# Side-chain replacements in a minibinder against bacterial IF-3

The target was bacterial translation initiation factor IF-3.

Target sequence: MINERIKSKEVRLIDDEGVNHGVIATSEALSMAIAKDLDLVVVSPDQDPPVAKILDYGKYKFESEKRAKDARKKQHTVELKEVKMRYKIDTHDYDVKVKNIKKFLHAGNKVKIMVMLKGREIQHTNLAFDLIKRITEDLQDENYILEKKASMEGKNAVMIIGPVGAS

Starting binder sequence: MTQEEIEEEIEKELVILNKINAILKILESIFDFVLENFVNDDDDDDEAEDRFAERYFGISKYYRKERRIVLERIMAYAREYEALQ

Folding the sequences together gives this model.
């Protein structure tokens, strides 16, 4: 709400220099704004009395819309977090790794799940894929997007998943 | 000045004030429309948006200043009119 459209009889006024004038009559606050060729703008309507500022509303609105647009663009930038484990991982370490996968997804990041094989262990690729299958089953209650199917990259079985909406 | 002359000058200033208020309302409506299109379009041209906004800020500031000057003249005439009572 702005200028004469403000319905509250009183506002908590912060002027254009940042000075807090406390609670004053809305008509008095509006007169102060007009004298400076500015606007009286309610910025916190949920308070009693509402908080109002003296500012250039056009500039305020433009800067607010630009900040919202920039924030929306930044929310489409995700990081790729790596979670590495051996196919022989024990139960405790496994639970820690799954917890971390969930944490990274909830933070809006992509997760590269790597099951590592040493030297001659390459003959046990099926066990690495079985572990990835188990991880997938343990993530069934999570919302995620499969970005890369389980496949071998060198000595590692790799799967990449992402948060919903990260495409 | 006579009371009639003061009344005529106030009426002239009120006509000017109404024109300034109409211009400011039109400018605000155009700015709001264009700004909504910026928000809904992810394919942006930041320099064009900034140039548009700066031109609006300048024109709006000019008319807000003119409005204050007209209001001050009206109040001065109103005080002079009351002094003749």
């Amino acid at each position: 709400m702005i200028n004469e459209r403000i319905k509250s009889k009183e506002v908590r006024l912060i002027d254009d220099e940042g000075v807090n004038h406390g609670v004053i009559a809305t008509s008095e606050a509006l007169s102060m704004a007009i004298a400076k060729d500015l606007d009286l703008v309610v910025v916190s309507p949920d308070q009693d009395p509402p908080v109002a500022k003296i500012l250039d509303y056009g500039k305020y609105k433009f800067e607010s819309e630009k900040r919202a647009k920039d924030a929306r663009k930044k929310q489409h930038t995700v990081e790729l977090k790596e979670v590495k484990m051996r196919y022989k991982i024990d139960t405790h370490d496994y639970d820690v790794k799954v917890k971390n996968i969930k944490k990274f997804l909830h933070a809006g990041n992509k997760v590269k799940i790597m099951v590592m094989l040493k030297g001659r262990e390459i003959q046990h690729t099926n066990l690495a894929f079985d572990l990835i299958k188990r991880i997938t089953e343990d993530l069934q209650d999570e919302n995620y997007i499969l970005e890369k199917k389980a496949s071998m990259e060198g000595k590692n079985a790799v799967m990449i998943i992402g948060p919903v909406g990260a495409s | 000045m006579t009371q009639e002359e003061i009344e005529e000058e106030i009426e002239k200033e009120l006509v000017i004030l109404n024109k300034i208020n109409a211009i400011l309302k039109i400018l605000e409506s155009i700015f709001d429309f264009v700004l909504e299109n910026f928000v809904n379009d992810d394919d942006d041209d930041d320099e064009a948006e900034d140039r548009f906004a700066e031109r609006y800020f300048g024109i709006s500031k000019y008319y807000r200043k003119e409005r204050r000057i007209v209001l001050e003249r009206i109040m001065a005439y109103a005080r002079e009119y009351e002094a003749l009572q």

All structures and binding effects described here were predicted by computation, and none was measured in a laboratory.

## Trial 1: Arg64Ala

Arg64Ala sharply decreased predicted affinity relative to the starting design, which served as the reference (the best design so far). Arg64, in the binder's second helix, had formed a salt bridge with target Asp56 and lain against target Asp37, hydrogen-bonding to its backbone. Alanine lacks the reach and charge for those interactions, which probably explains why the variant could not be placed reliably on the target.

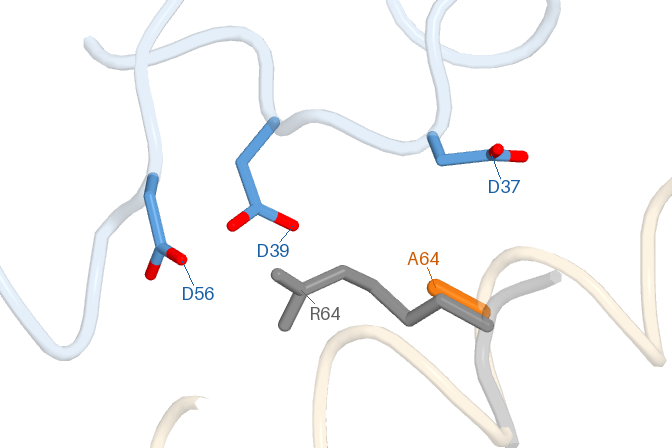
Arg64Ala overlaid on the reference pose, with the old side chain in gray, the new one in orange, and target Asp37, Asp39 and Asp56 in blue. Dashes in these pictures mark polar contacts in a single prediction; the text counts only contacts that most of the models share.

## Trial 2: Asp42Phe/Arg68Lys

With Asp42Phe/Arg68Lys, the modelled interface deteriorated severely, and no dependable binding pose emerged. Binder Asp42 sat in a loop without lasting target contact, whereas Arg68, in the second helix, had rested on target Ala35 and Asp37 and formed a salt bridge with the latter. Lysine kept the charge but gave up arginine's longer reach and flat guanidinium group. That may have mattered, although the new loop phenylalanine could also have been responsible.

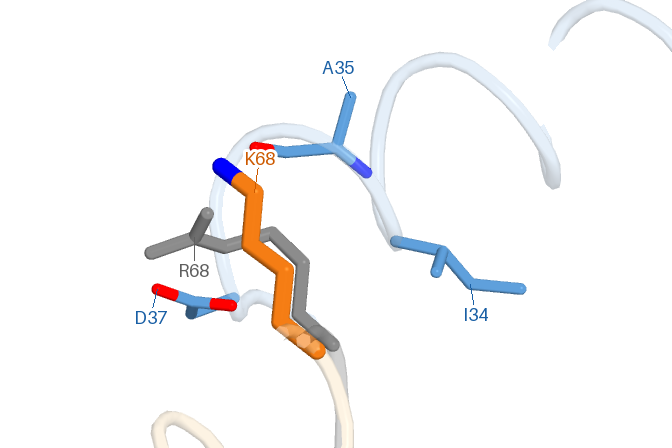
Arg68Lys overlaid on the reference pose, beside target Ile34, Ala35 and Asp37.

## Trial 3: Arg68Trp

The single replacement Arg68Trp caused a large decrease in predicted affinity. Tryptophan offered plenty of packing surface, but it could not reproduce the salt bridge to target Asp37, and the binder's placement became uncertain. Bulk alone was apparently no substitute for arginine beside this acidic target loop.

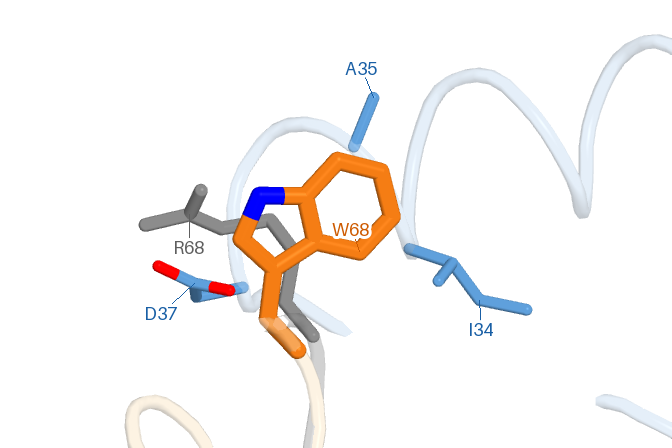
Arg68Trp superimposed on the reference pose, with target Ile34, Ala35 and Asp37.

## Trial 4: Ala53Ser

The modelled interface deteriorated greatly after Ala53Ser. In the reference, this second-helix alanine had pressed its methyl group against target Phe62, while the serine variant found no convincing pose. Serine adds only a hydroxyl, but burying that group against an aromatic ring can be costly, and serine also favors helices less than alanine does. Either effect could have contributed.

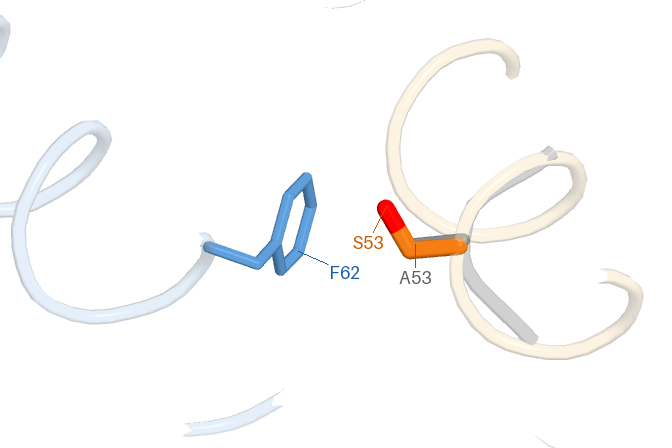
Ala53Ser overlaid on the reference pose, next to target Phe62.

## Trial 5: Val39Arg/Phe57Trp

Predicted affinity decreased with Val39Arg/Phe57Trp. Binder Val39, in the first helix, had touched target Glu65 and made a backbone hydrogen bond to target Arg72. Binder Phe57, in the second, had covered target Gly58, Lys59 and Phe62. The variant's pose was too uncertain to reveal new contacts. Tryptophan may have been too large, or arginine unwelcome near target Arg72, but the trial did not separate these possibilities.

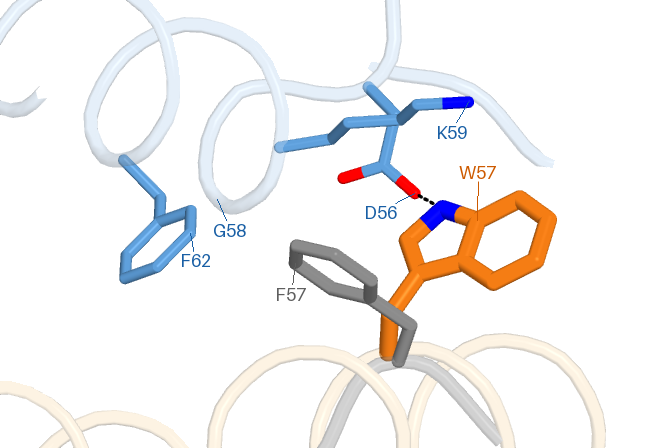
Phe57Trp with target Asp56, Gly58, Lys59 and Phe62.

## Trial 6: Glu28Leu

Glu28Leu increased predicted affinity, and the variant became the reference. This first-helix position exchanged a salt bridge with target Arg5 for packing against target Tyr57. Covering an aromatic ring with leucine was plausibly worth more than a charge pair that had to compete with water.

Elsewhere, binder Asp32 settled against target Lys61, and binder Arg68 against target Ile34. Binder Leu35 lost its packing with target Lys61 and Glu65, and binder Lys25 came close to the similarly charged target Arg5.

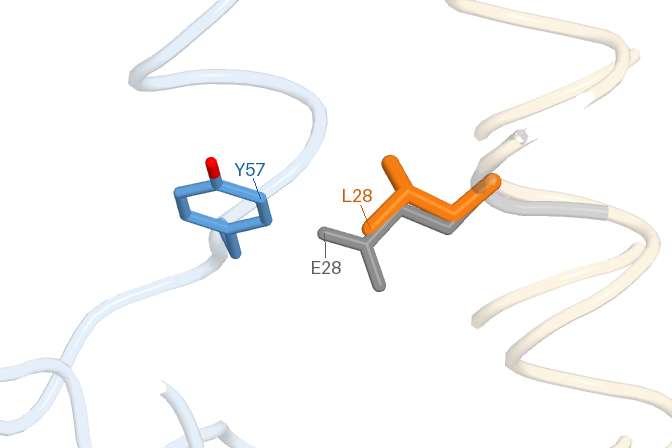
Glu28Leu beside target Tyr57, with the earlier binder overlaid on the new pose.

## Trial 7: Asp32Tyr/Val39Asp

Asp32Tyr/Val39Asp, both in the first helix, made the modelled interface deteriorate badly. Binder Asp32 had lain against target Lys61 and paired with its charge, while binder Val39 by then only grazed target Glu65 and Arg72. The variant had no trustworthy pose. Position 32 had more contact to lose, although an aspartate at 39 might also have been repelled by target Glu65.

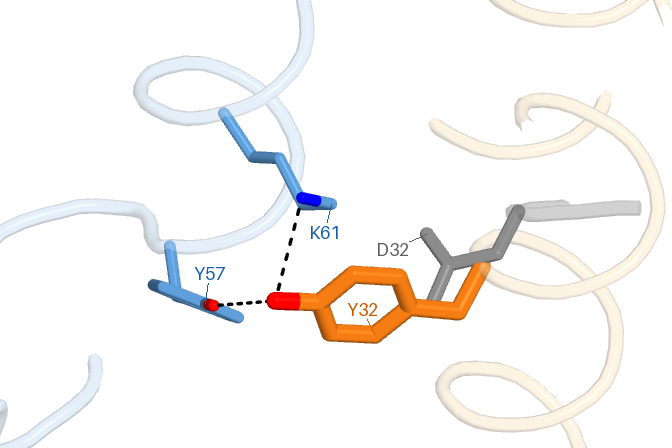
Asp32Tyr with target Tyr57 and Lys61.

## Trial 8: Asn21Gln/Arg68Met

A steep decrease in predicted affinity followed Asn21Gln/Arg68Met, leaving the binding geometry unresolved. Asn21, in the binder's first helix, had only brushed target Glu4. Binder Arg68 had stretched across target Ile34, Ala35 and Asp37, and methionine could not preserve its salt bridge to the aspartate. A need for arginine would fit all the replacements tried at 68, though a contribution from Asn21Gln could not be excluded.

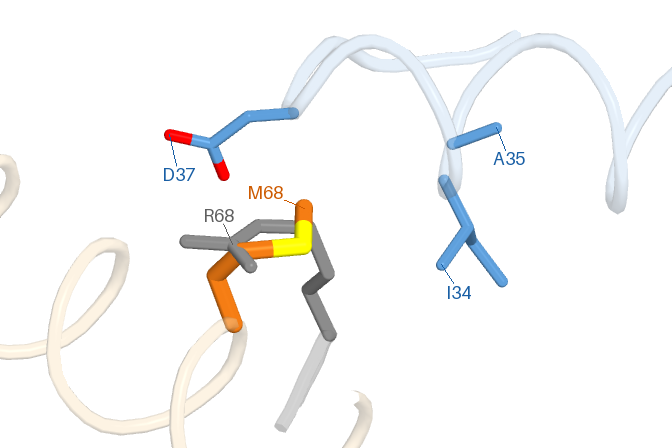
Arg68Met with target Ile34, Ala35 and Asp37.

## Trial 9: Phe38Tyr

Phe38Tyr left predicted affinity essentially unchanged and was not carried forward. The phenylalanine, late in the binder's first helix, had made only glancing contact with target Lys69, and tyrosine made no persistent contact at all. At the edge of the interface, the extra hydroxyl seemed to have little to engage or disturb.

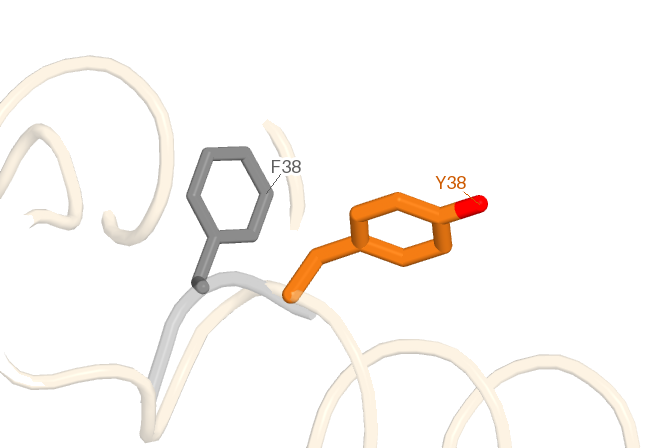
Phe38Tyr, with no target residue near enough to be drawn.

## Trial 10: Asp32Tyr

On its own, Asp32Tyr greatly decreased predicted affinity. It removed the aspartate that had packed and formed a salt bridge with target Lys61, and the binder again lacked a well-defined placement. This replacement was therefore sufficient for a loss like that in trial 7, without Val39Asp. The missing charge, a poor fit of the rigid ring, or both might have been the cause.

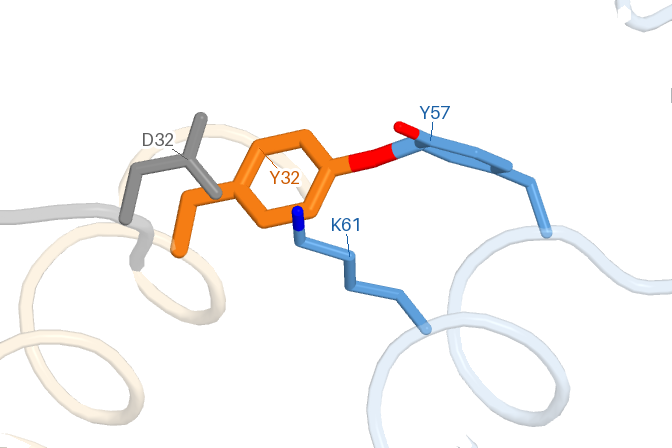
Asp32Tyr near target Tyr57 and Lys61.

## Trial 11: Asp41Trp/Phe57Glu

The modelled interface deteriorated drastically with Asp41Trp/Phe57Glu, and no credible pose remained. Asp41, at the end of the binder's first helix, had made no stable target contact. Binder Phe57 had lain over target Gly58, Lys59 and Phe62, so glutamate put a charge where an aromatic ring had packed. That seemed the likelier cause, but neither replacement was tested alone.

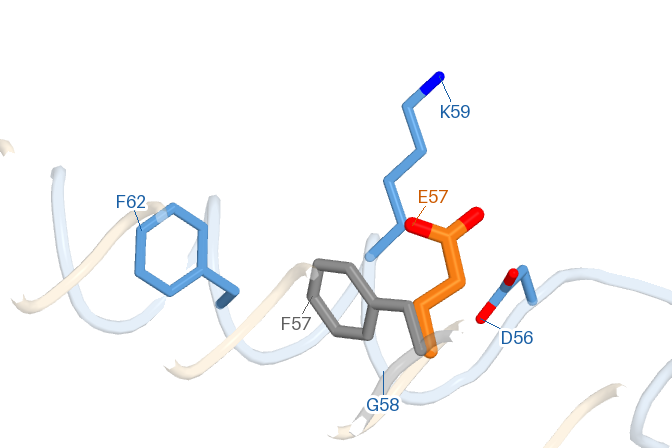
Phe57Glu with target Asp56, Gly58, Lys59 and Phe62.

## Trial 12: Lys25Arg

The modelled interface improved with Lys25Arg, which joined Glu28Leu in the reference. The first-helix lysine had sat near target Arg5 with no compensating partner. Arginine remained close to that like charge, but it also packed against it and formed a salt bridge with target Glu4. Its longer reach and flat head group probably allowed both interactions.

Binder Asn21 also gained packing against target Glu4, as did binder Arg67 against target Ile34. Binder Asp32 kept only its salt bridge with target Lys61.

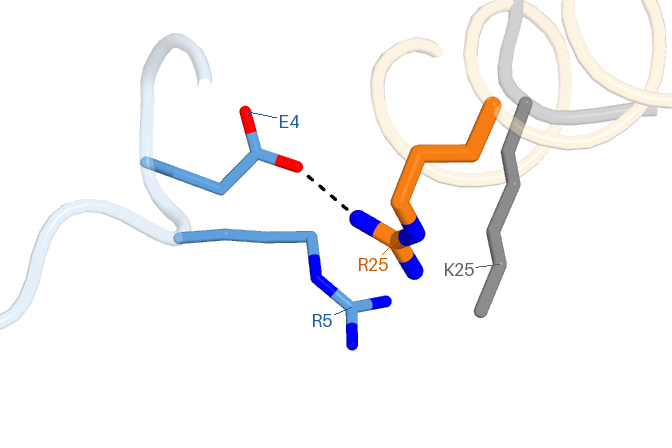
Lys25Arg with target Glu4 and Arg5.

## Trial 13: Asp50Asn

Predicted affinity held about level after Asp50Asn, so the reference kept its aspartate. That second-helix residue had formed a salt bridge with target Lys66, whereas asparagine merely skimmed target Phe62. Binder Asp32 meanwhile regained its packing against target Lys61. The lost salt bridge appeared either to contribute little or to be easily offset.

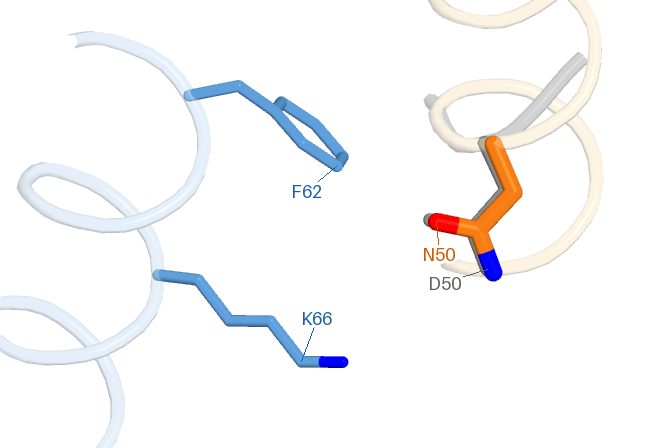
Asp50Asn with target Phe62 and Lys66.

## Trial 14: Arg67Ile

Arg67Ile produced a large decrease in predicted affinity. From the binder's second helix, Arg67 had leaned on target Ile34, hydrogen-bonded to the backbone of target Leu38 and formed a salt bridge with target Asp39. Isoleucine retained only a faint touch on Ile34, suggesting that both length and a polar tip mattered.

Binder Arg64 picked up contacts with target Leu38 and Asp39, but this did not make up the loss. Farther away, binder Asn21 lost its packing with target Glu4, and binder Phe31 and Glu49 lost theirs with target Phe62.

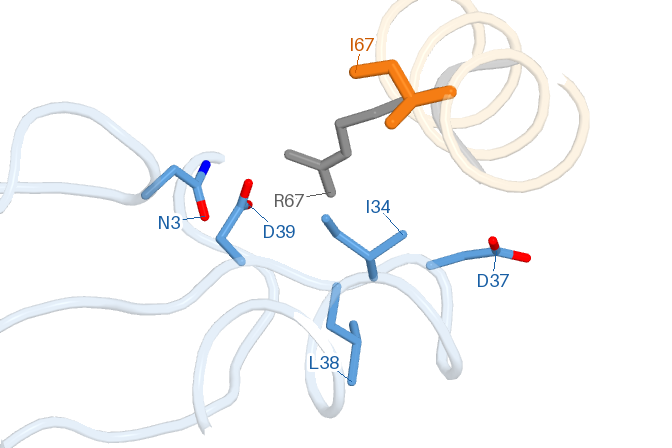
Arg67Ile with target Asn3, Ile34, Asp37, Leu38 and Asp39.

## Trial 15: Arg64Tyr/Arg67Trp

With Arg64Tyr/Arg67Trp, the modelled interface deteriorated severely. Between them, these binder arginines had paired with target Asp56 and Asp39 and hydrogen-bonded to the backbone of target Asp37 and Leu38. The aromatic variant could not be positioned with any certainty. Large neutral rings presumably suited this acidic patch poorly, consistent with the losses from Arg64Ala and Arg67Ile individually.

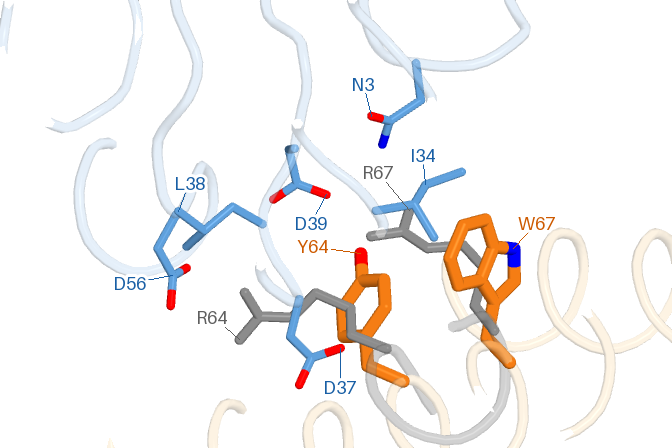
Arg64Tyr/Arg67Trp overlaid on the reference pose, with target Asn3, Ile34, Asp37, Leu38, Asp39 and Asp56.

## Trial 16: Asp32Met/Arg64Lys

Predicted affinity increased with Asp32Met/Arg64Lys, and both replacements entered the reference. Binder Met32 lay against target Lys61 in place of the former salt bridge. Binder Lys64 gave up arginine's hydrogen bond to the target backbone, but it still touched target Asp37, kept the salt bridge to target Asp56 and added one to target Asp39.

Neither replacement could be credited separately. The result did show that a negative charge at 32 was dispensable in this setting, hinting that tyrosine's difficulty had been its shape.

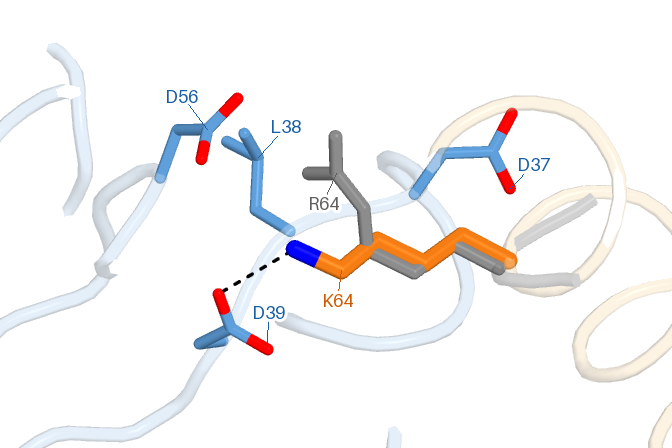
Arg64Lys with target Asp37, Leu38, Asp39 and Asp56.

## Trial 17: Lys64Ser/Leu71Lys

Lys64Ser/Leu71Lys, both in the second helix, sharply decreased predicted affinity. Binder Ser64 made no lasting target contact, forfeiting the salt bridges to target Asp39 and Asp56. At binder position 71, leucine's packing against target Ile34 gave way to a hydrogen bond with that residue's backbone and a salt bridge with target Asp37.

The binder also shifted. Its Met32 reached target Tyr57 and its Arg67 engaged target Asp37, but its Asn21 lost packing with target Glu4, and its Arg25 lost its hold on target Glu4 and Arg5. The new contacts apparently could not repay these losses.

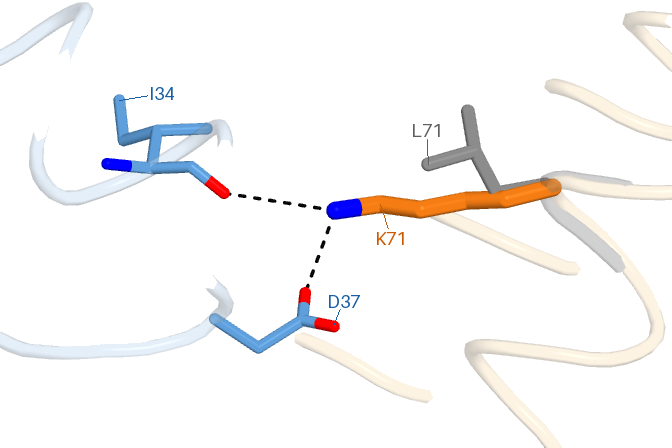
Leu71Lys beside target Ile34 and Asp37, with the earlier binder overlaid on the new pose.

## Trial 18: Phe31Gln

After Phe31Gln, the modelled interface deteriorated. Phe31, in the binder's first helix, had packed against target Gly58 and Phe62. Glutamine stayed against Gly58 and hydrogen-bonded to its backbone, but it no longer packed with Phe62, and neither did binder Glu49. The new hydrogen bond seemed a poor exchange for contact between aromatic rings.

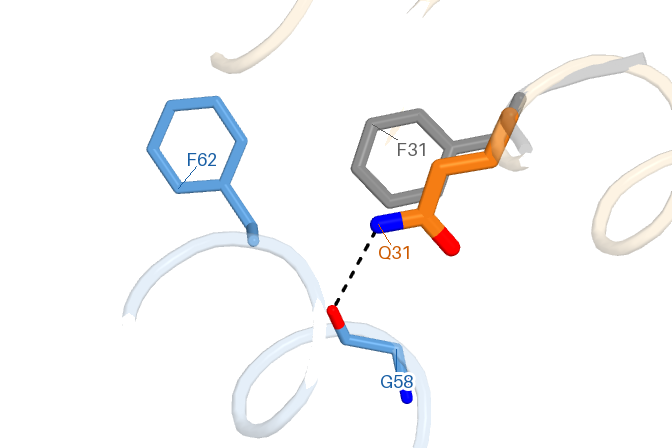
Phe31Gln beside target Gly58 and Phe62, with the earlier binder overlaid on the new pose.

## The final design and what the predictions favored

The best design was the reference from trial 16, carrying Lys25Arg/Glu28Leu/Asp32Met/Arg64Lys. Its predicted affinity was far higher than that of the starting design, and its interface was modelled with confidence.

Final binder sequence: MTQEEIEEEIEKELVILNKINAILRILLSIFMFVLENFVNDDDDDDEAEDRFAERYFGISKYYKKERRIVLERIMAYAREYEALQ

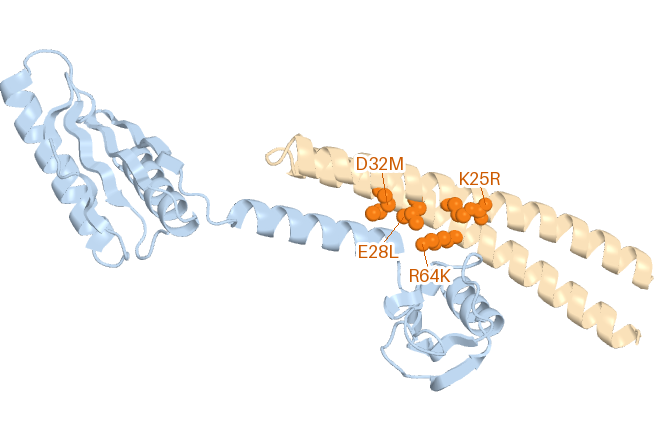
The whole final complex, with the target in pale blue, the binder in pale orange, and the side chains that differ from the start as orange spheres.

The predictions favored a nonpolar binder face along the target helix bearing Tyr57, Lys61 and Phe62. Binder Phe31, Leu35, Ala53 and Phe57 gathered around target Phe62, with Leu28 on target Tyr57 and a flexible Met32 on target Lys61. Nearby, arginine was preferred to lysine at binder position 25, facing target Glu4 and Arg5.

Opposite target Asp37, Asp39 and Asp56, they favored long, positively charged binder side chains: lysine or arginine at 64 and arginine at 67 and 68, with Leu71 resting on target Ile34. By contrast, binder positions 38 and 50 tolerated conservative replacements without benefit.

The predictions argued against polar replacements around target Phe62, tyrosine at binder position 32, and neutral side chains, whether small or bulky, at binder positions 64, 67 and 68.